# Reading an interface: a minibinder against HitA

The starting design was a 74-residue, three-helix minibinder set against the bacterial protein HitA, with every helix reaching the target.

Target sequence: MDNCIFCKIAAKEIPAQTVYEDGEMVCFKDINPAAPLHLLLIPKVHFDSLAHAAPEHQPLLGKMMLKVPEIAKASGLTDGFKTLINTGKGGGQEVFHLHIHIMGTPV

Starting binder: RHLTYAERLMEFAAEQAEIMRRLVAEKGGLEGLSPRKRELYRRIMRILEHYRETGDADEEKAKEVISLLISFFA

Here is the predicted structure of the unmutated complex.
Amino acid sequence: MDNCIFCKIAAKEIPAQTVYEDGEMVCFKDINPAAPLHLLLIPKVHFDSLAHAAPEHQPLLGKMMLKVPEIAKASGLTDGFKTLINTGKGGGQEVFHLHIHIMGTPV
Amino acid sequence: RHLTYAERLMEFAAEQAEIMRRLVAEKGGLEGLSPRKRELYRRIMRILEHYRETGDADEEKAKEVISLLISFFA
Repeated sequence: MDNCIFCKIAAKEIPAQTVYEDGEMVCFKDINPAAPLHLLLIPKVHFDSLAHAAPEHQPLLGKMMLKVPEIAKASGLTDGFKTLINTGKGGGQEVFHLHIHIMGTPV
Repeated sequence: RHLTYAERLMEFAAEQAEIMRRLVAEKGGLEGLSPRKRELYRRIMRILEHYRETGDADEEKAKEVISLLISFFA
């Protein structure tokens, strides 16, 4: 998406503080956070939301969900963390590129 | 004209700020935002207004305003 801020991060067209990246996803730090640590995990492929996920997204979503605790632990969230997906306008979603919030207090 | 990296980042930030302004209008203005989002809004607009007034694209300011926009939308 030409106008999508998260697509641009995934394509390296705009900078972010990357804490994890592979061929299918990138996780970066929200440096103006709503929590002591606030990370955003996004797929590199664009789809608008969890409600727009299709069967072909199943392997990617599985990989992303399994990566969440690995990223959280590596970032110091060893006493637990919040995982949040806002879905749709009514769910508080404002960037329509799927993203997972990982939030907590590093130990 | 070929834009520098910093100019491309600032122009992209300006486009995202237009989306932000529309969202703020839908919520009834700044009073419809949380205190955190109001602060982010103010900081974003200050950087972009300075850019618009001077034409000077600074890579560090461009990175800052993009991070603020990410935080606003996230």

Structures and outcomes alike were computed rather than measured, each effect coming from a comparison of predicted interfaces. Below, target residues are always marked as such, and all others belong to the binder.

On helices 1 and 3, L9, F12, I66 and I70 covered a nonpolar patch formed by target I5, I9, I14 and P15, while Q16 hydrogen-bonded to target N3. R36 on helix 2, with S67 and S71 on helix 3, met the target loop running from D30 to A34. E26 formed a salt bridge with target K89, and K37 another with target E94. Each round made substitutions in the best design so far, called the parent.

## Round 1: I19Q + S67K + A74R

I19 on helix 1 grazed target N3. S67 rested on target I31 and made a backbone hydrogen bond to target N32, and the terminal A74 lay against target L40.

From what the model said, these substitutions likely diminished binding greatly, and the parent was kept. The variant could not be placed reliably on the target. Long, charged side chains may have crowded sites that had held small ones, but no single substitution could be blamed.

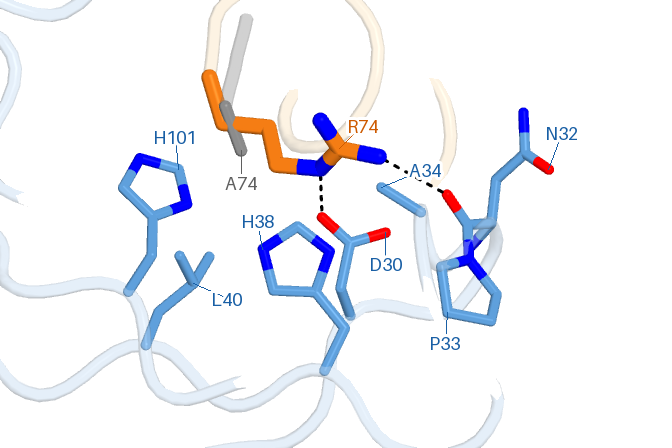
A74R near target D30, H38, L40 and H101, with the old side chain gray, the new one orange and target residues blue. Each close-up shows one of several predicted models, with close polar atoms joined by dashes; the text counts only contacts that most of the models share.

## Round 2: Y5F + R36N

Y5 on helix 1 brushed target E13, I14 and P15. R36 formed a salt bridge with target D30, hydrogen-bonded to the backbone of target N32 and leaned on target A34.

With this pair, predicted binding was essentially unaffected, and the parent stayed. F5 only skimmed target E13, N36 had no lasting contact, and Q16 came away from target I5. The arginine therefore seemed dispensable despite its contacts, unless Y5F had offset its loss.

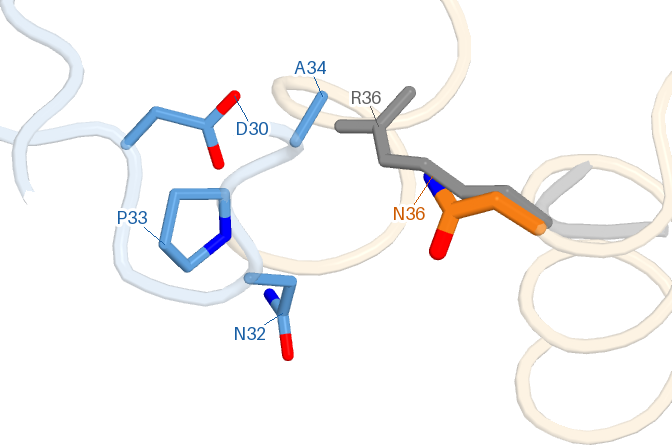
R36N beside target D30, N32, P33 and A34.

## Round 3: R36V + S71Q

R36 and S71 both engaged target D30 and N32, the serine hydrogen-bonding to each.

Per the model, binding moved downward relative to the parent, which was retained. V36 made no stable contact, and Q71 lay against target N32 without either hydrogen bond. Binder L40 also left that asparagine, and S67 lost its backbone bond to it. Since losing arginine had been tolerated before, the longer glutamine was the likelier cause, although valine's poor fit in helices may have contributed.

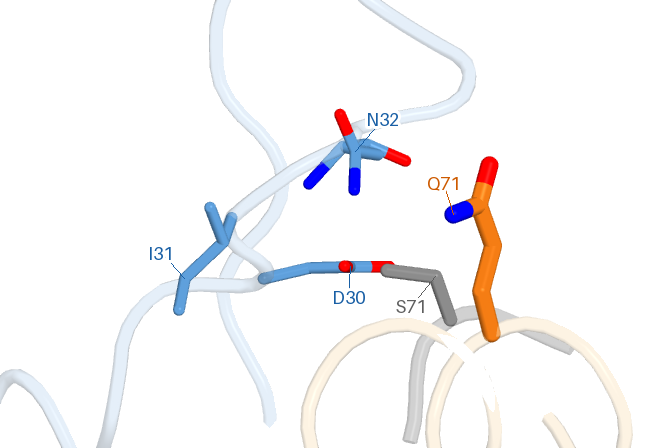
S71Q beside target D30, I31 and N32.

## Round 4: F73L

F73, at the end of helix 3, pressed its ring against target V95.

Relative to the parent, F73L made the predicted interaction stronger, and it was carried forward. L73 only grazed target E94 and V95, but neighboring A74 gained a backbone hydrogen bond to target H101. The smaller nonpolar side chain plausibly let the chain end settle more favorably, so that less contact at one position bought a better fit next door.

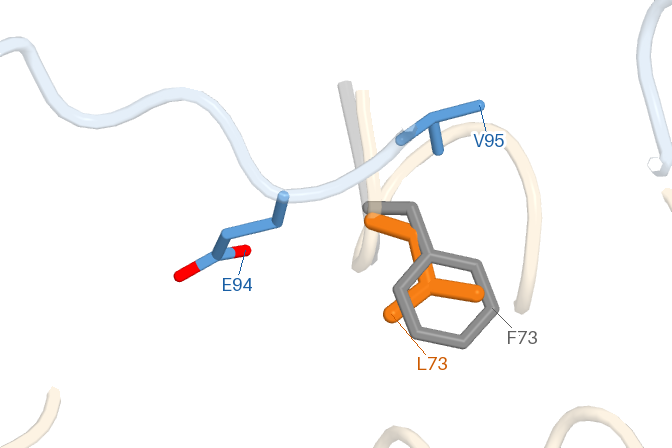
F73L beside target E94 and V95.

## Round 5: E15L + Q16M + L68T

On helix 1, E15 brushed target N3, while Q16 hydrogen-bonded to that residue's backbone and rested on target I5. L68 on helix 3 skimmed target N32.

From what the model said, the trio likely diminished binding, and it was dropped. All three new side chains made only glancing contact. S71 gained a hydrogen bond to the backbone of target N32, while S67 lost its backbone bond to that residue. Methionine's inability to replace the glutamine hydrogen bond offered one explanation, though threonine may also have weakened helix 3.

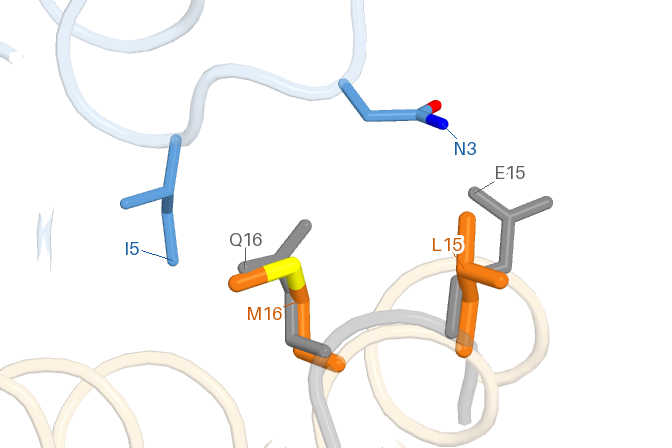
Q16M and E15L near target N3 and I5.

## Round 6: E15D + E18A

Both glutamates sat on helix 1, where E15 lightly touched target N3 and E18 had no regular partner on the target.

As for this pair, modelled binding was about unchanged, and the parent stood. D15 still brushed target N3, and A18 remained out of contact. These peripheral side chains apparently contributed little to the interface.

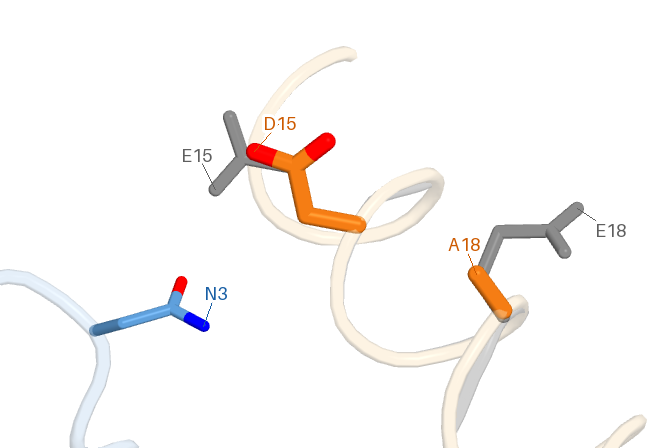
E15D and E18A with target N3.

## Round 7: L73K

L73 lay in light contact with target E94 and V95.

Per the model, binding after L73K moved sharply downward, so leucine stayed. K73 lay against target V95 but formed no salt bridge with target E94. Along helix 1, F12, Q16 and L23 lost their packing against target N3, I5 and E94, respectively. A charge in this partly nonpolar setting may have shifted the whole binder. An acidic neighbor alone did not make the site suitable for lysine.

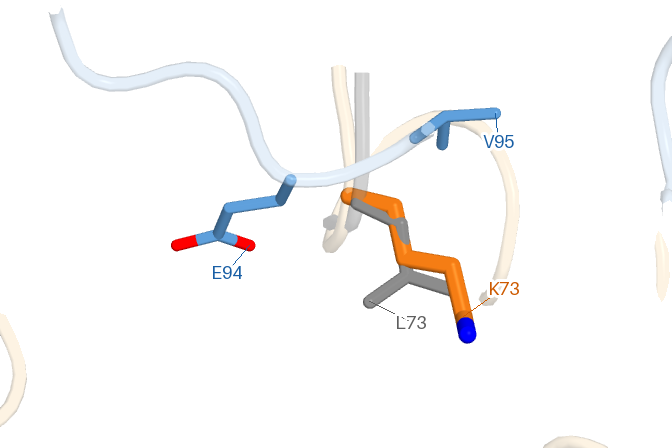
L73K beside target E94 and V95.

## Round 8: L68F + L73R + A74G

L68 grazed target N32, and L73 grazed target E94 and V95. A74 rested on target L40 and bonded through its backbone to target H101.

Relative to the parent, these substitutions made the predicted interaction far weaker, and none was kept. No trustworthy bound arrangement emerged. Arginine may have repeated the trouble seen with lysine at position 73, while glycine removed a packing methyl group and could have loosened the chain end.

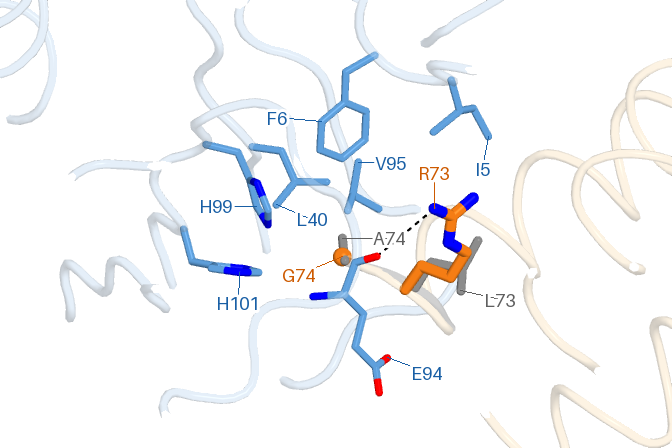
A74G and L73R near target L40, E94, V95 and H101.

## Round 9: L23V + L68P + F72W

L23 on helix 1 leaned on target E94. On helix 3, L68 and F72 skimmed target N32 and E94, respectively.

From what the model said, this set likely diminished binding severely, leaving the parent in place. V23 lost contact, while P68 and W72 remained marginal. L69 and L73 now met target I5, and Y5 bonded to the backbone of target E13, but Q16, K63 and S67 each lost an interaction. Proline lacks the backbone hydrogen that a helix needs, so distortion of helix 3 was a reasonable suspect.

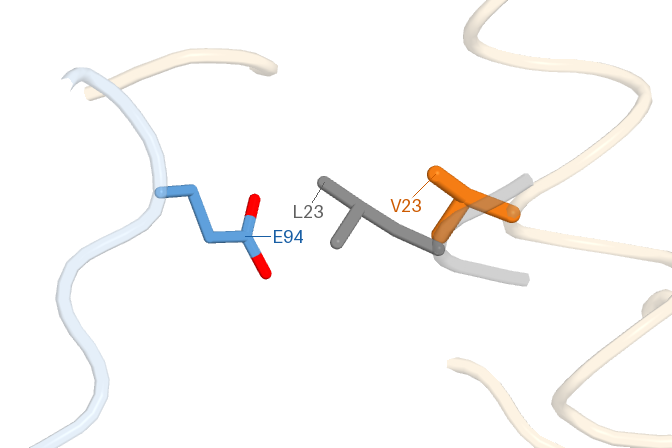
L23V beside target E94.

## Round 10: K63E + S67A

On helix 3, K63 rested on target P15, while S67 sat against target I31 and hydrogen-bonded to target N32.

With these two substitutions, predicted binding improved, and the variant became the parent. E63 still met target P15, and A67 kept target I31 while giving up the hydrogen bonds. Alanine favors helices and suits an isoleucine neighbor, which may have outweighed that loss. The charge reversal at position 63 could also have helped, and the two effects were not separated.

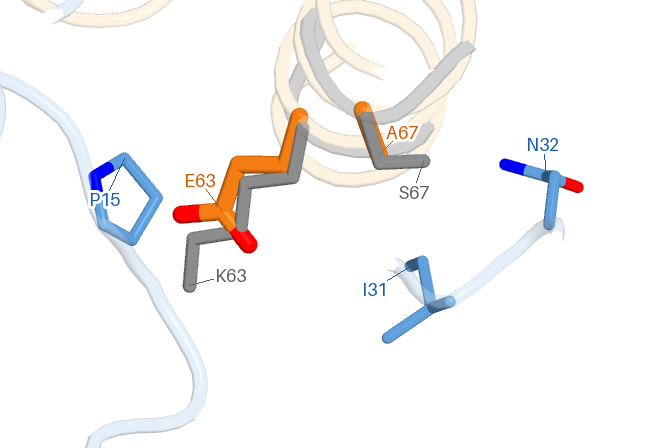
S67A and K63E near target P15, I31 and N32.

## Round 11: R42H

R42 on helix 2 had no persistent contact with the target.

Per the model, binding after R42H moved neither up nor down to any clear degree, and the parent was kept. H42 made no lasting contact either, which suggested that the interface depended little on this side chain.

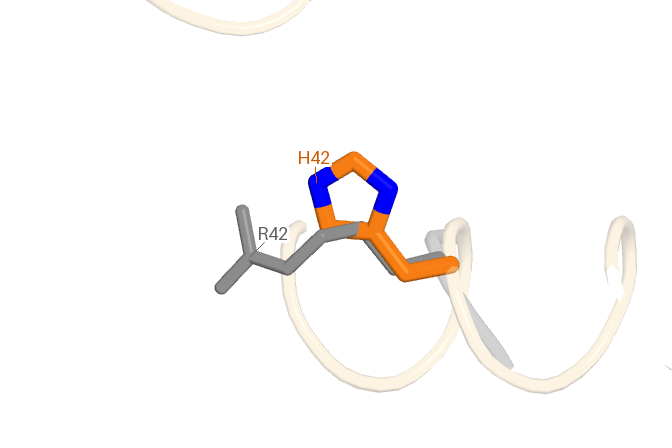
R42H, with no target residue close enough to be drawn.

## Round 12: E26D + E63F + L73I

E26 on helix 1 paired with target K89, E63 rested on target P15, and L73 brushed target E94 and V95.

Relative to the parent, the trio made the computed interaction weaker and was discarded. D26 lost the salt bridge, F63 stayed on target P15, and I73 pressed against target V95. Y5, I66 and I70 gained contacts with target E13, I5 and F6, respectively, while L9 left target I14. Aspartate's shorter reach or isoleucine's branching near the backbone may have cost more than the new contacts returned.

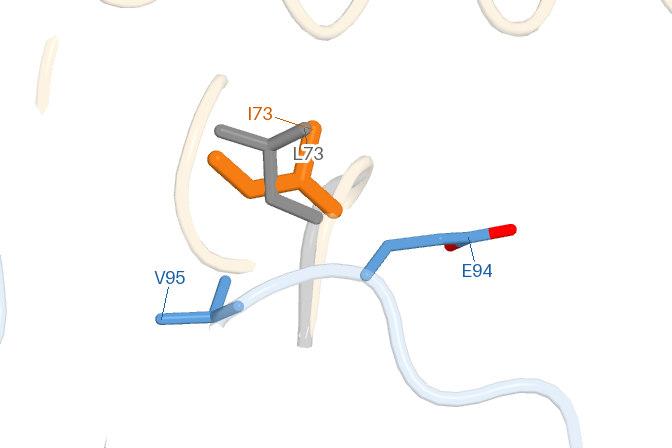
L73I beside target E94 and V95.

## Round 13: F12N + K37H

F12 on helix 1 covered target N3, I5 and K8, and K37 on helix 2 formed a salt bridge with target E94.

From what the model said, the pair likely diminished binding greatly, and the parent remained. N12 hydrogen-bonded to target K8 and lay against target K8 and I14, and E15 gained a salt bridge to that lysine. H37 had no stable contact. The new polar interactions apparently could not replace the aromatic cover, the original salt bridge, or both.

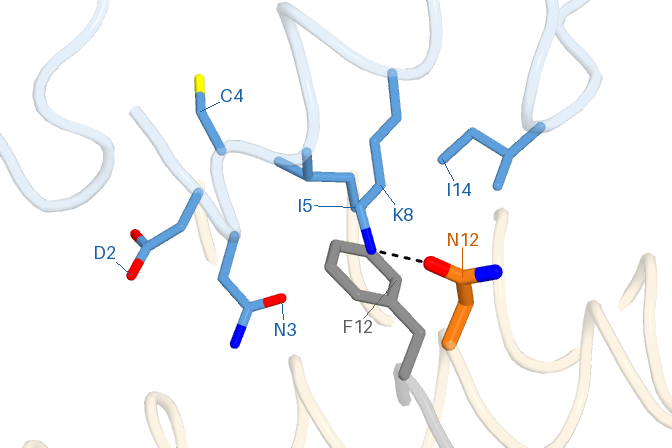
F12N among target N3, I5, K8 and I14.

## Round 14: I47L + L73F

I47 on helix 2 made no regular contact with the target, and L73 lightly touched target E94 and V95.

On this pairing, predicted binding suffered, and neither substitution was kept. L47 stayed out of contact, and F73 again pressed on target V95. K27 gained a salt bridge with target E94, but Q16 came off target I5. The result agreed with the preference for leucine in round 4, although an effect of I47L on the fold could not be excluded.

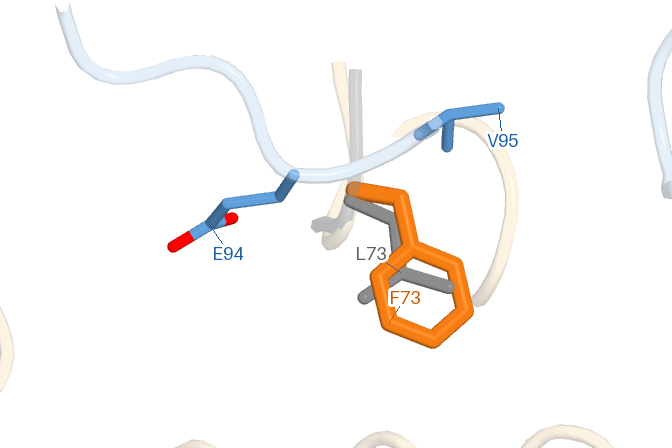
L73F beside target E94 and V95.

## Round 15: Q16N + R36M

Q16 bonded to the backbone of target N3 and rested on target I5, while R36 engaged target D30, N32 and A34.

Per the model, binding moved steeply downward, so the parent stood. N16 merely grazed target N3 and I5, and M36 only brushed target P33. Asparagine has glutamine's amide on a side chain one carbon shorter, probably too short for the hydrogen bond. Rounds 2 and 5 also pointed toward position 16, though it was never changed alone.

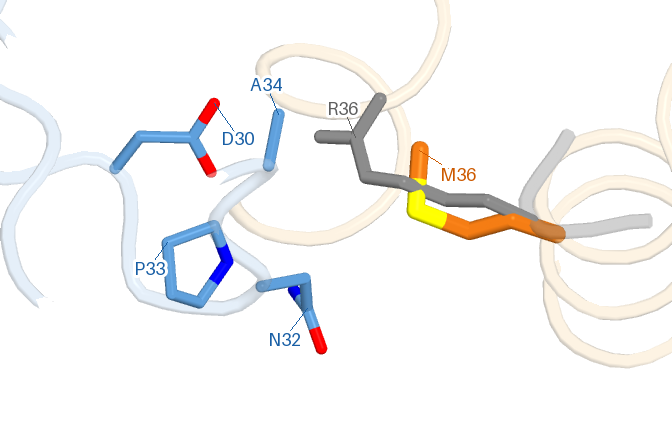
R36M beside target D30, N32, P33 and A34.

## Round 16: L9V + L23I + E63A

On helix 1, L9 lay against target I14 and P15, and L23 against target E94. E63 met target P15 from helix 3.

Relative to the parent, these substitutions made the predicted interaction stronger, and all were carried forward. Each new side chain kept its predecessor's partners, and I70 additionally reached target F28. Smaller residues around target P15 may have let helix 3 sit closer, but the gain could be assigned only to the set.

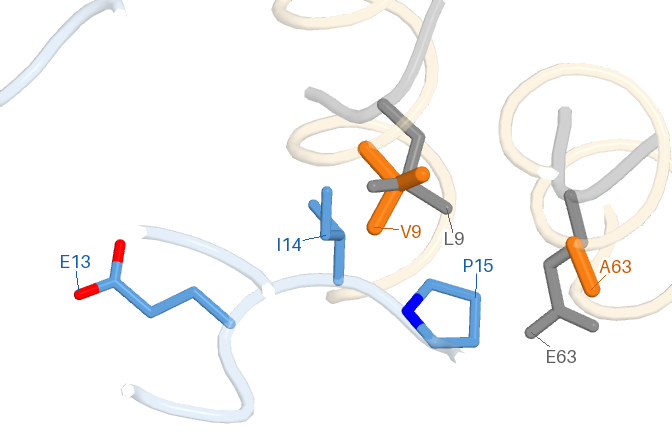
L9V and E63A near target E13, I14 and P15.

## Round 17: L69K + I70R + F72W

On helix 3, I70 nestled against target I5, I9 and F28, while L69 grazed target I5 and F72 grazed target E94.

From what the model said, this combination likely diminished binding drastically, and the parent was retained. With no dependable placement on the target, there were no new contacts to read. Arginine in the nonpolar site of I70 was the most obvious chemical mismatch, perhaps compounded by the adjacent lysine.

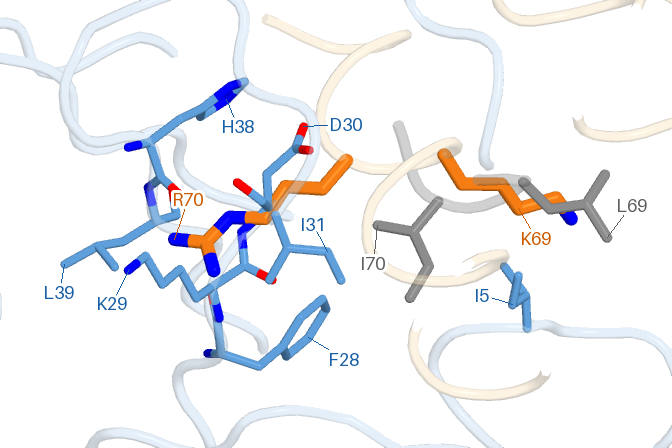
I70R and L69K, laid onto the parent's pose, near target I5, F28, D30 and I31.

## The final design

The best design overall came from round 16 and differed from the start by L9V + L23I + K63A + S67A + F73L. Its predicted binding was far better than that of the starting design, and its interface was modelled with confidence.

Final binder: RHLTYAERVMEFAAEQAEIMRRIVAEKGGLEGLSPRKRELYRRIMRILEHYRETGDADEEKAAEVIALLISFLA

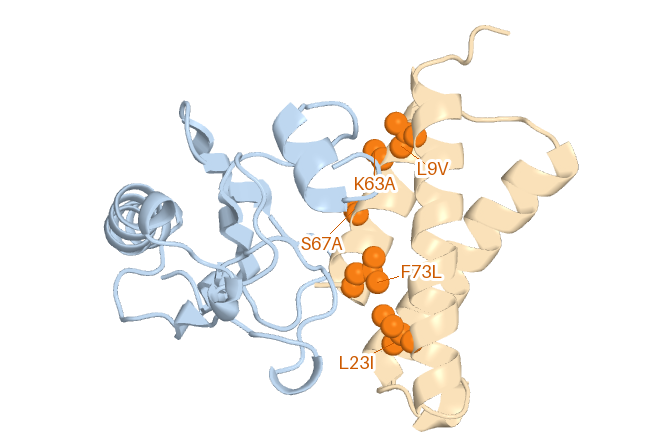
The whole final complex, with the target pale blue, the binder pale orange and side chains that differ from the start as orange spheres.

## What HitA wanted from a binder

The predictions favored a nonpolar center, with aromatic F12 over target I5 and I14, and aliphatic I70 against target I5, I9 and F28. Around it they favored compact side chains: V9 and A63 at target P15, A67 at target I31, and A74 at target L40, with I23 resting on target E94. The clearest single preference was leucine at position 73, over both phenylalanine and lysine.

Among polar contacts, the favored designs kept Q16 at target N3, S71 at target D30 and N32, E26 at target K89, and K37 at target E94. Reach appeared to matter as well as chemistry, though this evidence came from combined substitutions. R36 was replaceable in one setting, and peripheral positions 15, 18 and 42 tolerated some change.

The predictions disfavored positive charge at position 73, along with combinations that put long basic residues at 67, 70 or 74, placed proline within helix 3, or stripped the ring from position 12. New contacts alone were a poor guide, since several variants gained them while predicted binding fell.